Our target is a small protein containing a DUF1330 domain. The site we care about spans a helical stretch, the strand that follows it and a neighboring loop, and it mixes charged side chains with exposed hydrophobic ones.

Here is the target: MSFYMIVEPKDIIDKETYKEYTQKVLKNVEKYGGRYLTRNGEVSLIEGNWKPERLVIIEFESKDKFETWWNSPEYREIAILRERSAKVNAIVVQGI

And here is our starting design, a helical minibinder of 92 residues: DELDEEDEKIFEEQLERLQDFIADRVESYTNQFRNSSNKDMVIKHLAKSIYSTIDYSLPRYGKKIGEEKRAKLYSILMAQAEEAIKLLESLR

A model of the two together, with the target as the first chain:
């Protein structure tokens, strides 16, 4: 069953470091079997008052595949770039 | 006097900013901790993340506020980090 990570970037306080993160994380996610469903797509508000400026959706084949990536030494090094350069909202959700 | 006042203002602004950033990081890792079957790994990742952020930020701001205030900033942030880590260790 697919497993999804949804990320809403909030505050980017070091644009150069965050850009380095976005460049490195793309191939890293794909190496571990993740697939970006949207990354830089235009966000349009349909109803309500939630309109993130950007939304990222990543699909993994399973929760185990997501956790393997998330906890990998490779990703934990790349993640430091994001964690010191931006605040994000992030959730995971089990697919059908 | 004027330079001391400016340095104190910069110190206070950077302390607040970094404390907020650390608090946000702790909240994130606390959520991961609650949902993890490997709580020791989450604590290890939190420690690496926080210490890396402090090490990255202090050289950038410490040069602007002098050595004494830089050391004070480091001490306060490290105490905050250690407190958060100890709390999670007590809950695993």
């Amino acid at each position: 069953m697919s497993f999804y990570m949804i990320v809403e970037p909030k505050d980017i306080i070091d644009k150069e470091t965050y850009k380095e993160y976005t460049q490195k994380v793309l191939k890293n996610v794909e190496k571990y079997g993740g697939r970006y469903l949207t990354r830089n797509g235009e966000v349009s508000l349909i109803e309500g008052n939630w309109k993130p400026e950007r939304l990222v959706i990543i699909e993994f084949e399973s929760k185990d595949k997501f956790e393997t990536w998330w906890n990998s030494p490779e990703y934990r090094e790349i993640a430091i770039l994001r964690e010191r350069s931006a605040k994000v909202n992030a959730i995971v959700v089990q697919g059908i | 006097d004027e330079l001391d006042e400016e340095d104190e203002k910069i110190f206070e602004e950077q302390l607040e900013r970094l404390q907020d950033f650390i608090a946000d990081r702790v909240e994130s890792y606390t959520n991961q901790f609650r949902n993890s079957s490997n709580k020791d790994m989450v604590i290890k990742h939190l420690a690496k993340s926080i210490y890396s952020t402090i090490d990255y930020s202090l050289p950038r701001y410490g040069k602007k506020i002098g050595e004494e205030k830089r050391a004070k900033l480091y001490s306060i942030l490290m105490a905050q980090a250690e407190e958060a880590i100890k709390l999670l260790e007590s809950l695993r």

All the structures and effects on binding that I describe come from a prediction model, with nothing measured in a laboratory. Each round mutates the template, meaning the best binder so far. Mutated residues are always the binder's, and their contact partners are the target's.

## Round 1: Q32N/K48Y

Binder Gln32, on the first helix, hydrogen-bonds to target Trp70. Lys48, on the second, forms a salt bridge with Glu77 and rests against Ile80.

The calculation strongly disfavors this pair. It finds no reliable bound arrangement, so we have no new contacts to inspect. The shorter amide may not reach its partner, and tyrosine cannot supply lysine's charge.

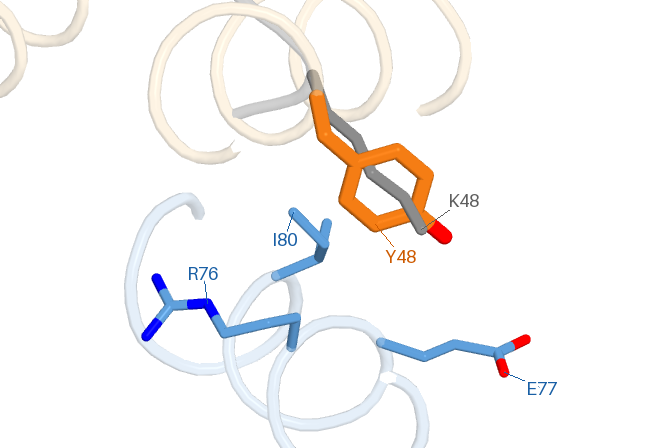
Here is K48Y by target Arg76, Glu77 and Ile80, with the old side chain gray, the new one orange and target residues blue. These views use one predicted model apiece and draw its polar contacts as dashes; some don't hold up in repeat predictions, and the text doesn't count them.

## Round 2: F21L/R25K

On the binder's first helix, Phe21 lies against target Ile13, Ala86 and Lys87. Arg25 pairs with the charge of Glu83 and hydrogen-bonds to its backbone.

Computed binding goes down sharply, and the binder's placement becomes uncertain. Both mutations look conservative, but I suspect that a flat ring or arginine's branched hydrogen-bonding group is hard to replace.

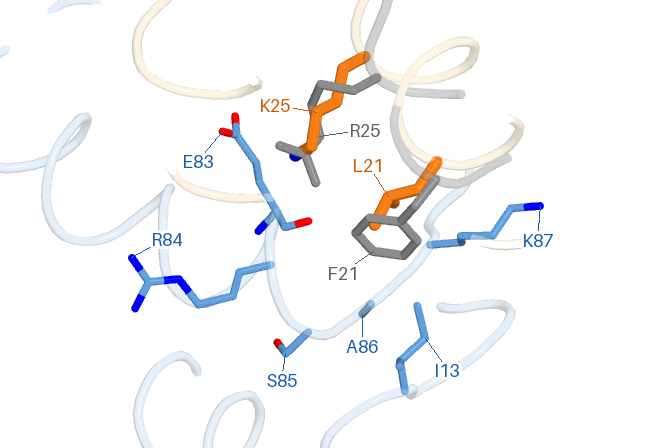
F21L/R25K appears beside target Ile13 and Glu83 through Lys87.

## Round 3: F21A/Y29G

Now we remove binder Phe21's ring from that same patch, together with the side chain of Tyr29, which hydrogen-bonds to target Arg76 and Glu83.

This ranks far worse, with no convincing complex. Alanine probably leaves the patch uncovered, while glycine may loosen the helix.

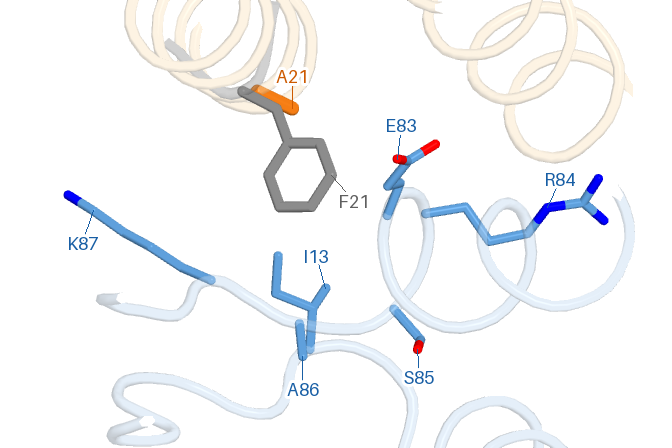
F21A is shown with target Ile13, Ala86 and Lys87.

## Round 4: R25Y/S52W/R60H

Binder Arg25 engages target Glu83. On the second helix, Ser52 touches Ile80, while Arg60 has no consistent partner.

The variant is predicted to bind much worse and cannot be placed with confidence. Losing a salt bridge could be responsible, as could crowding from tryptophan.

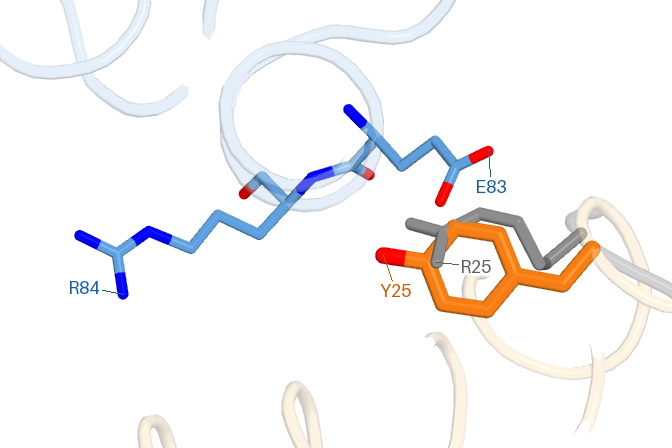
Target Glu83 and Arg84 are drawn around R25Y.

## Round 5: Y29A/K48W/S49K

These positions all face target acids: binder Tyr29 and Ser49 hydrogen-bond to Glu83, and Lys48 pairs with Glu77.

The combination is predicted to be severely damaging, so the starting design remains our template. Without a dependable structure, I can only suggest lost polar contacts and too much bulk.

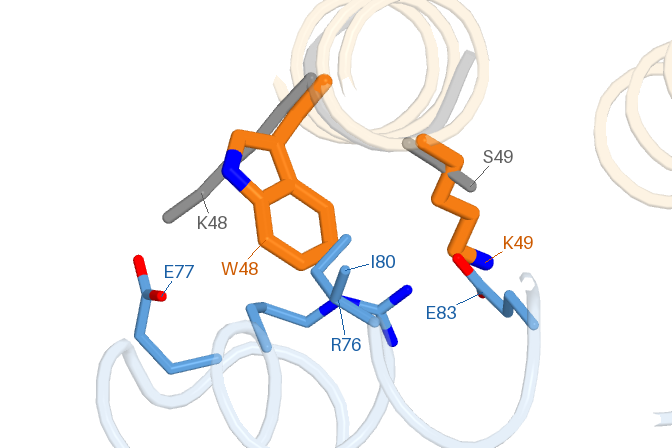
K48W/S49K is overlaid on the earlier design's pose, near target Glu77, Ile80 and Glu83.

## Round 6: Q32W/Y56H/S57L

Binder Gln32 hydrogen-bonds to target Trp70. Tyr56 bonds to Thr17 and leans on Arg84, and Ser57 makes no lasting contact.

Computed binding goes up greatly, and this becomes the template. Trp32 lies against target Trp70 and Arg76, Leu57 covers Ile13, and His56 keeps Arg84 while hydrogen-bonding to Asp14. Binder Arg60 gains a salt bridge to Asp14, although Arg25 loses its bridge to Glu83. Burying hydrophobic surface at both ends of the site is a plausible reason, but we cannot credit any single mutation.

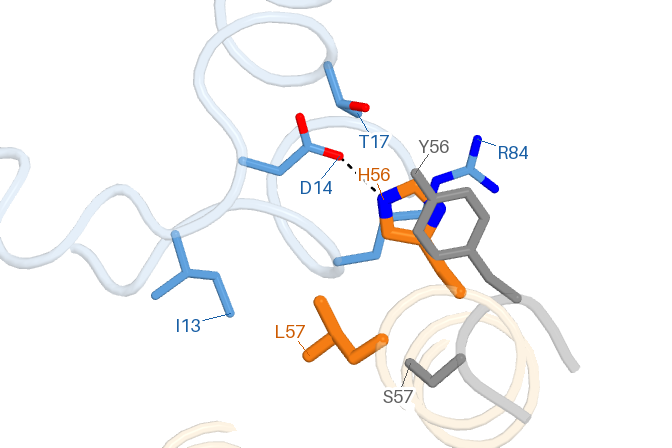
Y56H/S57L appears with target Ile13, Asp14, Thr17 and Arg84.

## Round 7: M41F/S52D

On the binder's second helix, Met41 only grazes target Asn71, and Ser52 now just brushes Ile80 and Arg84.

The calculation favors the pair, and we carry both forward. Phe41 settles against Asn71, while Asp52 contacts Ile80 and forms a salt bridge with Arg84. The gain probably comes from firming up marginal contacts through shape, charge or both.

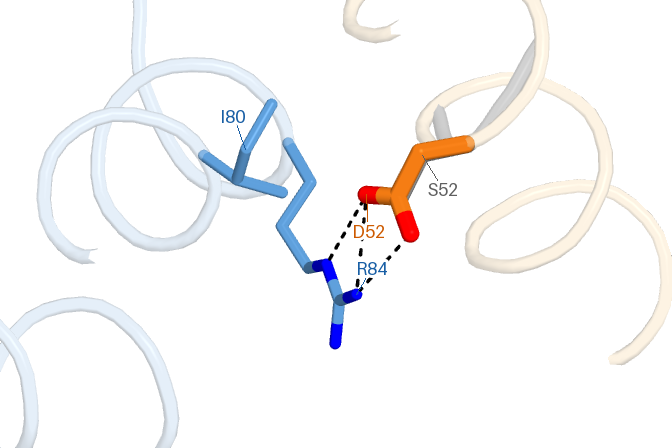
S52D is shown beside target Ile80 and Arg84.

## Round 8: R60Y/Y61F

Binder Arg60 holds the target loop through a salt bridge to Asp14 and a hydrogen bond to Ile13's backbone. Tyr61 scarcely reaches Ile13.

This variant ranks worse. Phe61 does meet Ile13, but Tyr60 keeps only a glancing contact there. The added packing apparently cannot repay the loss of arginine's polar interactions.

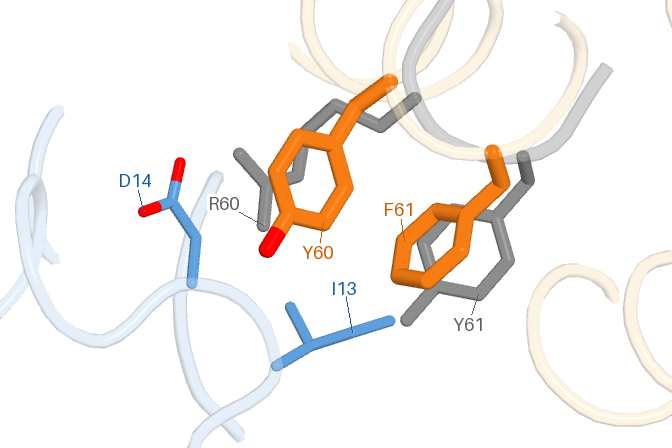
Target Ile13 and Asp14 accompany R60Y/Y61F.

## Round 9: F21L/F41L/K48R

Binder Phe21 spans target Ile13, Arg84, Ala86 and Lys87. Phe41 sits on Asn71, and Lys48 pairs with Glu77.

The result is predicted to bind worse. Arg48 preserves the salt bridge, but Leu21 retains only Lys87, and Leu41 has no stable contact. That points toward the lost rings as the likely cost.

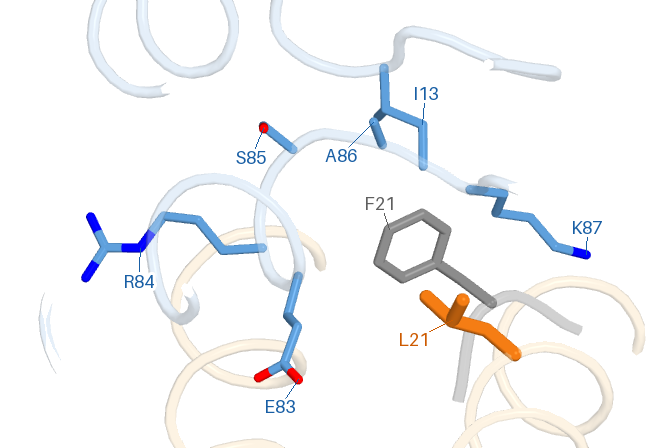
F21L is drawn with target Ile13, Arg84, Ala86 and Lys87.

## Round 10: F21H/F41L

We return to the binder's Phe21, between the target's loop and strand, and Phe41, against Asn71.

Computed binding drops steeply. His21 touches Ile13 and hydrogen-bonds to Glu83's backbone but gives up the strand, and Leu41 hardly reaches Asn71. A smaller, polar ring seems a poor substitute at position 21, though the leucine may share the blame.

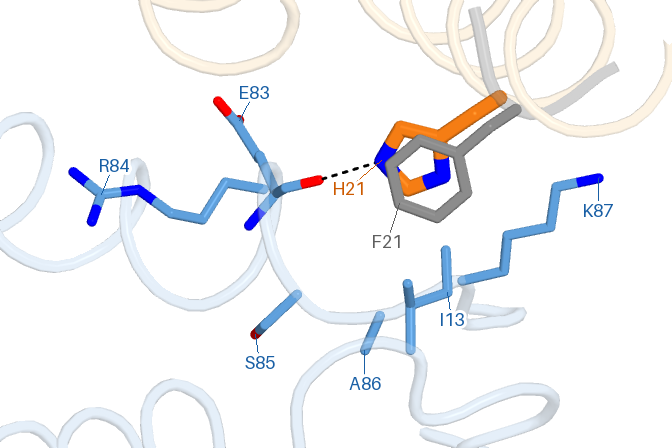
F21H appears near target Ile13 and Glu83 through Lys87.

## Round 11: Y29K/D52L

Binder Tyr29 hydrogen-bonds to target Glu83, while Asp52 touches Ile80 and pairs with Arg84.

These mutations are heavily disfavored by the calculation. Lys29 makes a salt bridge with Glu83, but also comes close to the positive charges of target Arg76 and Arg82. Leu52 keeps Ile80 and forfeits the bridge to Arg84. Repulsion and the lost pairing plausibly outweigh the new one.

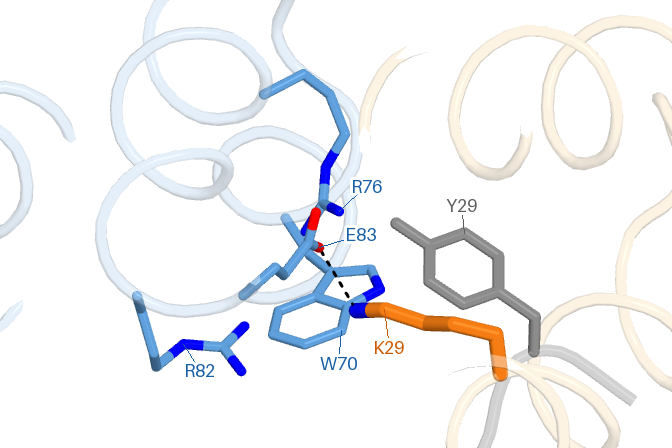
Y29K is shown among target Trp70, Arg76, Arg82 and Glu83.

## Round 12: L57W/R60Q

Both positions face the target loop, where binder Leu57 covers Ile13 and Arg60 engages Asp14 and the Ile13 backbone.

This ranks far below the template. Trp57 still meets Ile13 and adds a hydrogen bond to Arg84's backbone, but Gln60 only skims Asp14, and binder Phe21 loses contact with Arg84. As in round 8, removing arginine may be costly, and the large indole may also disturb nearby packing.

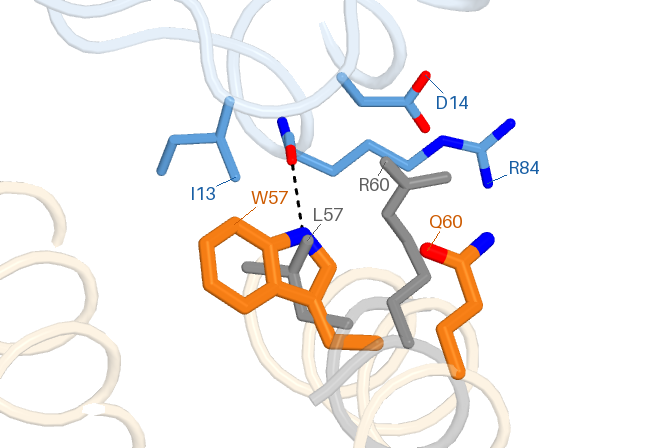
Target Ile13, Asp14 and Arg84 surround L57W/R60Q.

## Round 13: D24E/R25L

On the binder's first helix, Asp24 rests against target Lys87. Arg25 lies along Glu83 and hydrogen-bonds to its backbone.

The pair is predicted to be very damaging. Glu24 gains a salt bridge to Lys87, but binder Asp20 loses its own, so this may be merely an exchange. Leu25 touches Glu83 without the hydrogen bond, and perhaps suits these charged surroundings poorly.

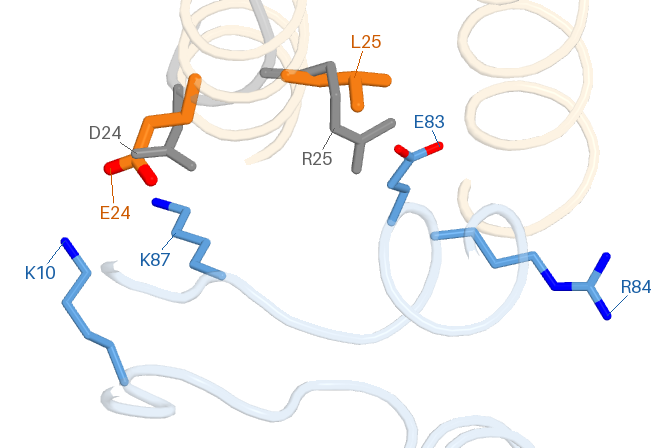
D24E/R25L is drawn with target Lys10, Glu83, Arg84 and Lys87.

## Round 14: Y29H/N35Q

Binder Tyr29 lies against target Glu83 and hydrogen-bonds to it. Asn35, further along the first helix, has no regular partner.

This variant is predicted to bind better and becomes the template. His29 makes only faint contact with Glu83, and Gln35 still has no partner. Binder His45 and Lys48 now rest on target Ile80, while Arg25 loses its backbone bond and approaches the like charge of Arg82. The helices may be settling differently, but the contacts don't clearly explain the gain.

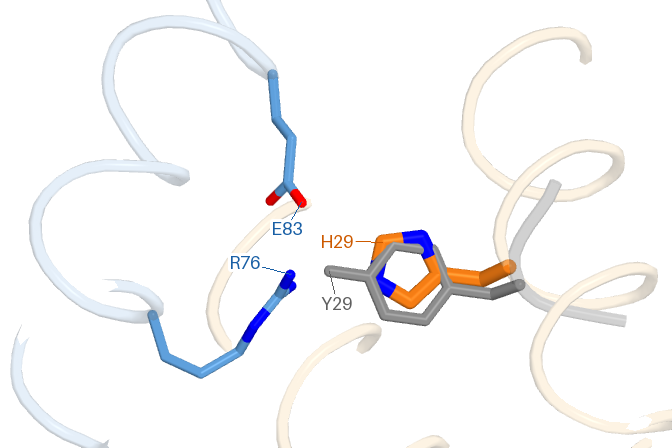
Y29H appears with target Arg76 and Glu83.

## Round 15: F21R/H45M

Binder Phe21 now covers target Ile13 and Arg84 through Lys87. His45, on the second helix, hydrogen-bonds to Arg76's backbone and side chain and touches Ile80.

Computed binding goes down a long way. Arg21 keeps Ile13 and bonds to the backbones of Glu83 and Ala86, but loses the broader packing. Met45 retains its packing without the hydrogen bonds. Either loss could matter.

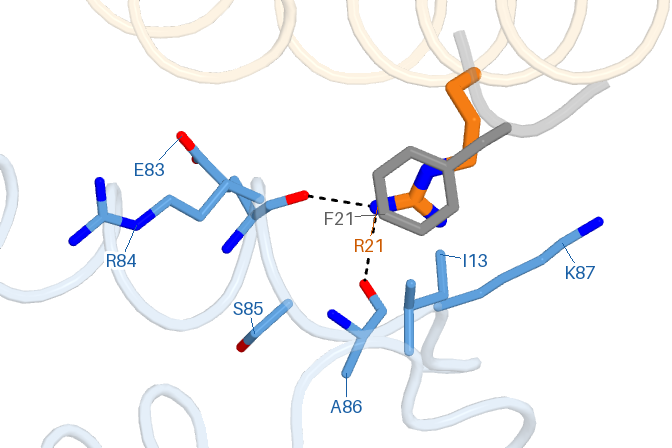
F21R is shown by target Ile13, Glu83 and Ala86.

## Round 16: F21R/Y74R

The same replacement of binder Phe21, over the target's loop and strand, now comes with a mutation of Tyr74, a third-helix residue without sustained target contact.

The design ranks worse. Arg21 repeats its backbone bonds, and Arg74 finds no partner, suggesting that those bonds cannot replace the ring. The milder decline hints that losing His45 also hurt in round 15, though Y74R could have its own effect.

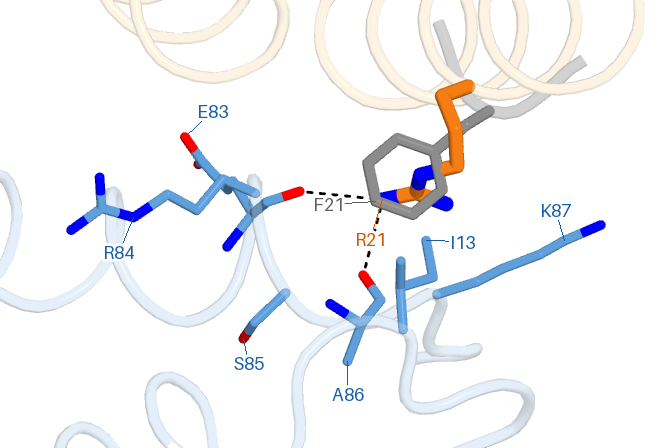
Target Ile13 and Glu83 through Lys87 frame F21R.

## Round 17: D24W/W32S

Binder Asp24 touches target Lys87, and Trp32 lies against Trp70 and Arg76.

The calculation disfavors this by a wide margin. Trp24 reaches Lys87 and Val88, but Ser32 loses its hold on the target, and binder Phe41 and His45 no longer pack against Arg76. I infer that Trp32 supports a cluster that extra surface elsewhere cannot replace.

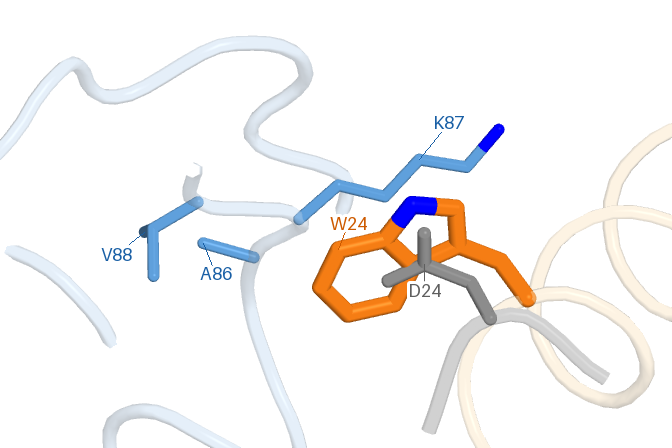
D24W appears beside target Ala86, Lys87 and Val88.

## Round 18: F21W/W32V

Here we enlarge binder Phe21, by target Ile13 and the strand, and shrink Trp32, by Trp70 and Arg76.

The variant is predicted to bind far worse, and no trustworthy complex emerges. Valine is probably too short to stand in for the indole. Tryptophan might overfill position 21, but this pair cannot establish that.

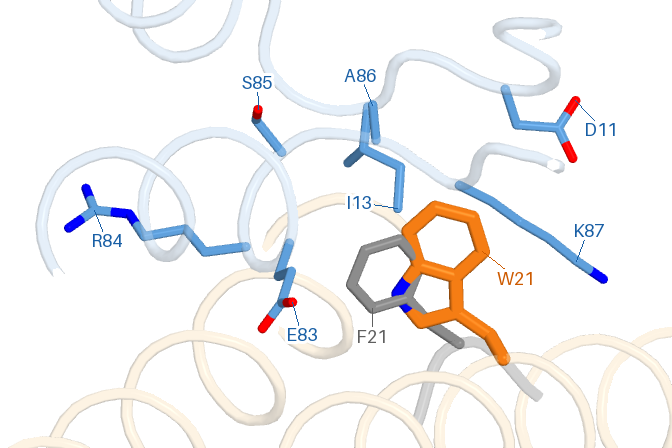
F21W is drawn with target Asp11, Ile13 and Glu83 through Lys87.

## Round 19: H29R/H56D

Binder His29 lightly brushes target Glu83, while His56 lies against Arg84 and hydrogen-bonds to it.

This ranks much worse, leaving the binding geometry unresolved. Arg29 may meet the same positive neighbors that lysine did in round 11. Aspartate at 56 gives up a ring and could be repelled by target Asp14.

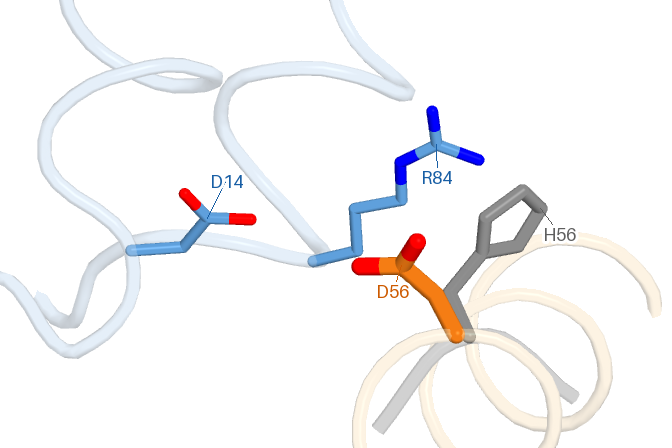
H56D is shown with target Asp14 and Arg84.

## What this target wants

The best design overall comes from round 14. It carries Y29H/Q32W/N35Q/M41F/S52D/Y56H/S57L, is predicted to bind far better than the start, and has a confidently modelled interface.

Here is its sequence: DELDEEDEKIFEEQLERLQDFIADRVESHTNWFRQSSNKDFVIKHLAKSIYDTIDHLLPRYGKKIGEEKRAKLYSILMAQAEEAIKLLESLR

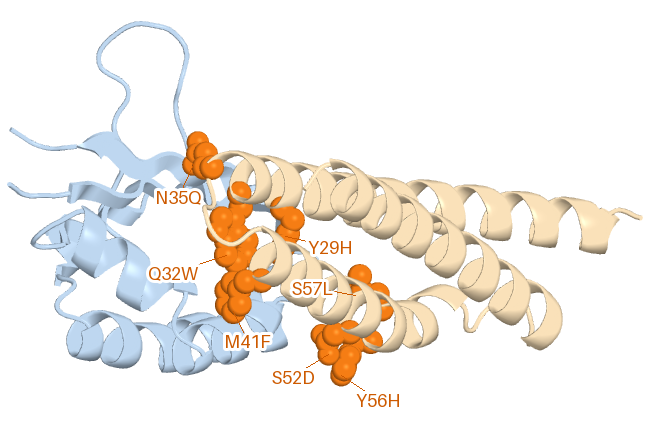
The whole final complex shows the target in pale blue, the binder in pale orange and side chains that differ from the start as orange spheres.

Because mutations always came in groups, my advice on individual positions is inference. The predictions favor hydrophobic cover at both ends of the site. At one end, binder Phe21 spreads over target Ile13 and Arg84 through Lys87, with Leu57 also on Ile13. At the other, Trp32 meets target Trp70 and Arg76, with Phe41 against Asn71 and Arg76.

Around that packing, they favor matched polar partners. Binder Asp20, Lys48, Asp52 and Arg60 pair with target Lys87, Glu77, Arg84 and Asp14, respectively. Binder His45, Ser49 and His56 hydrogen-bond to target Arg76, Glu83 and Arg84. The preferred design also keeps arginine at 25 and has histidine at 29.

The predictions argue against replacing binder Phe21, Arg25 or Arg60, shrinking Trp32 or Phe41, or putting lysine or arginine at 29, near the target's own arginines. Several disfavored variants gain a hydrogen bond or salt bridge, so before adding one, ask what packing or pairing it would displace.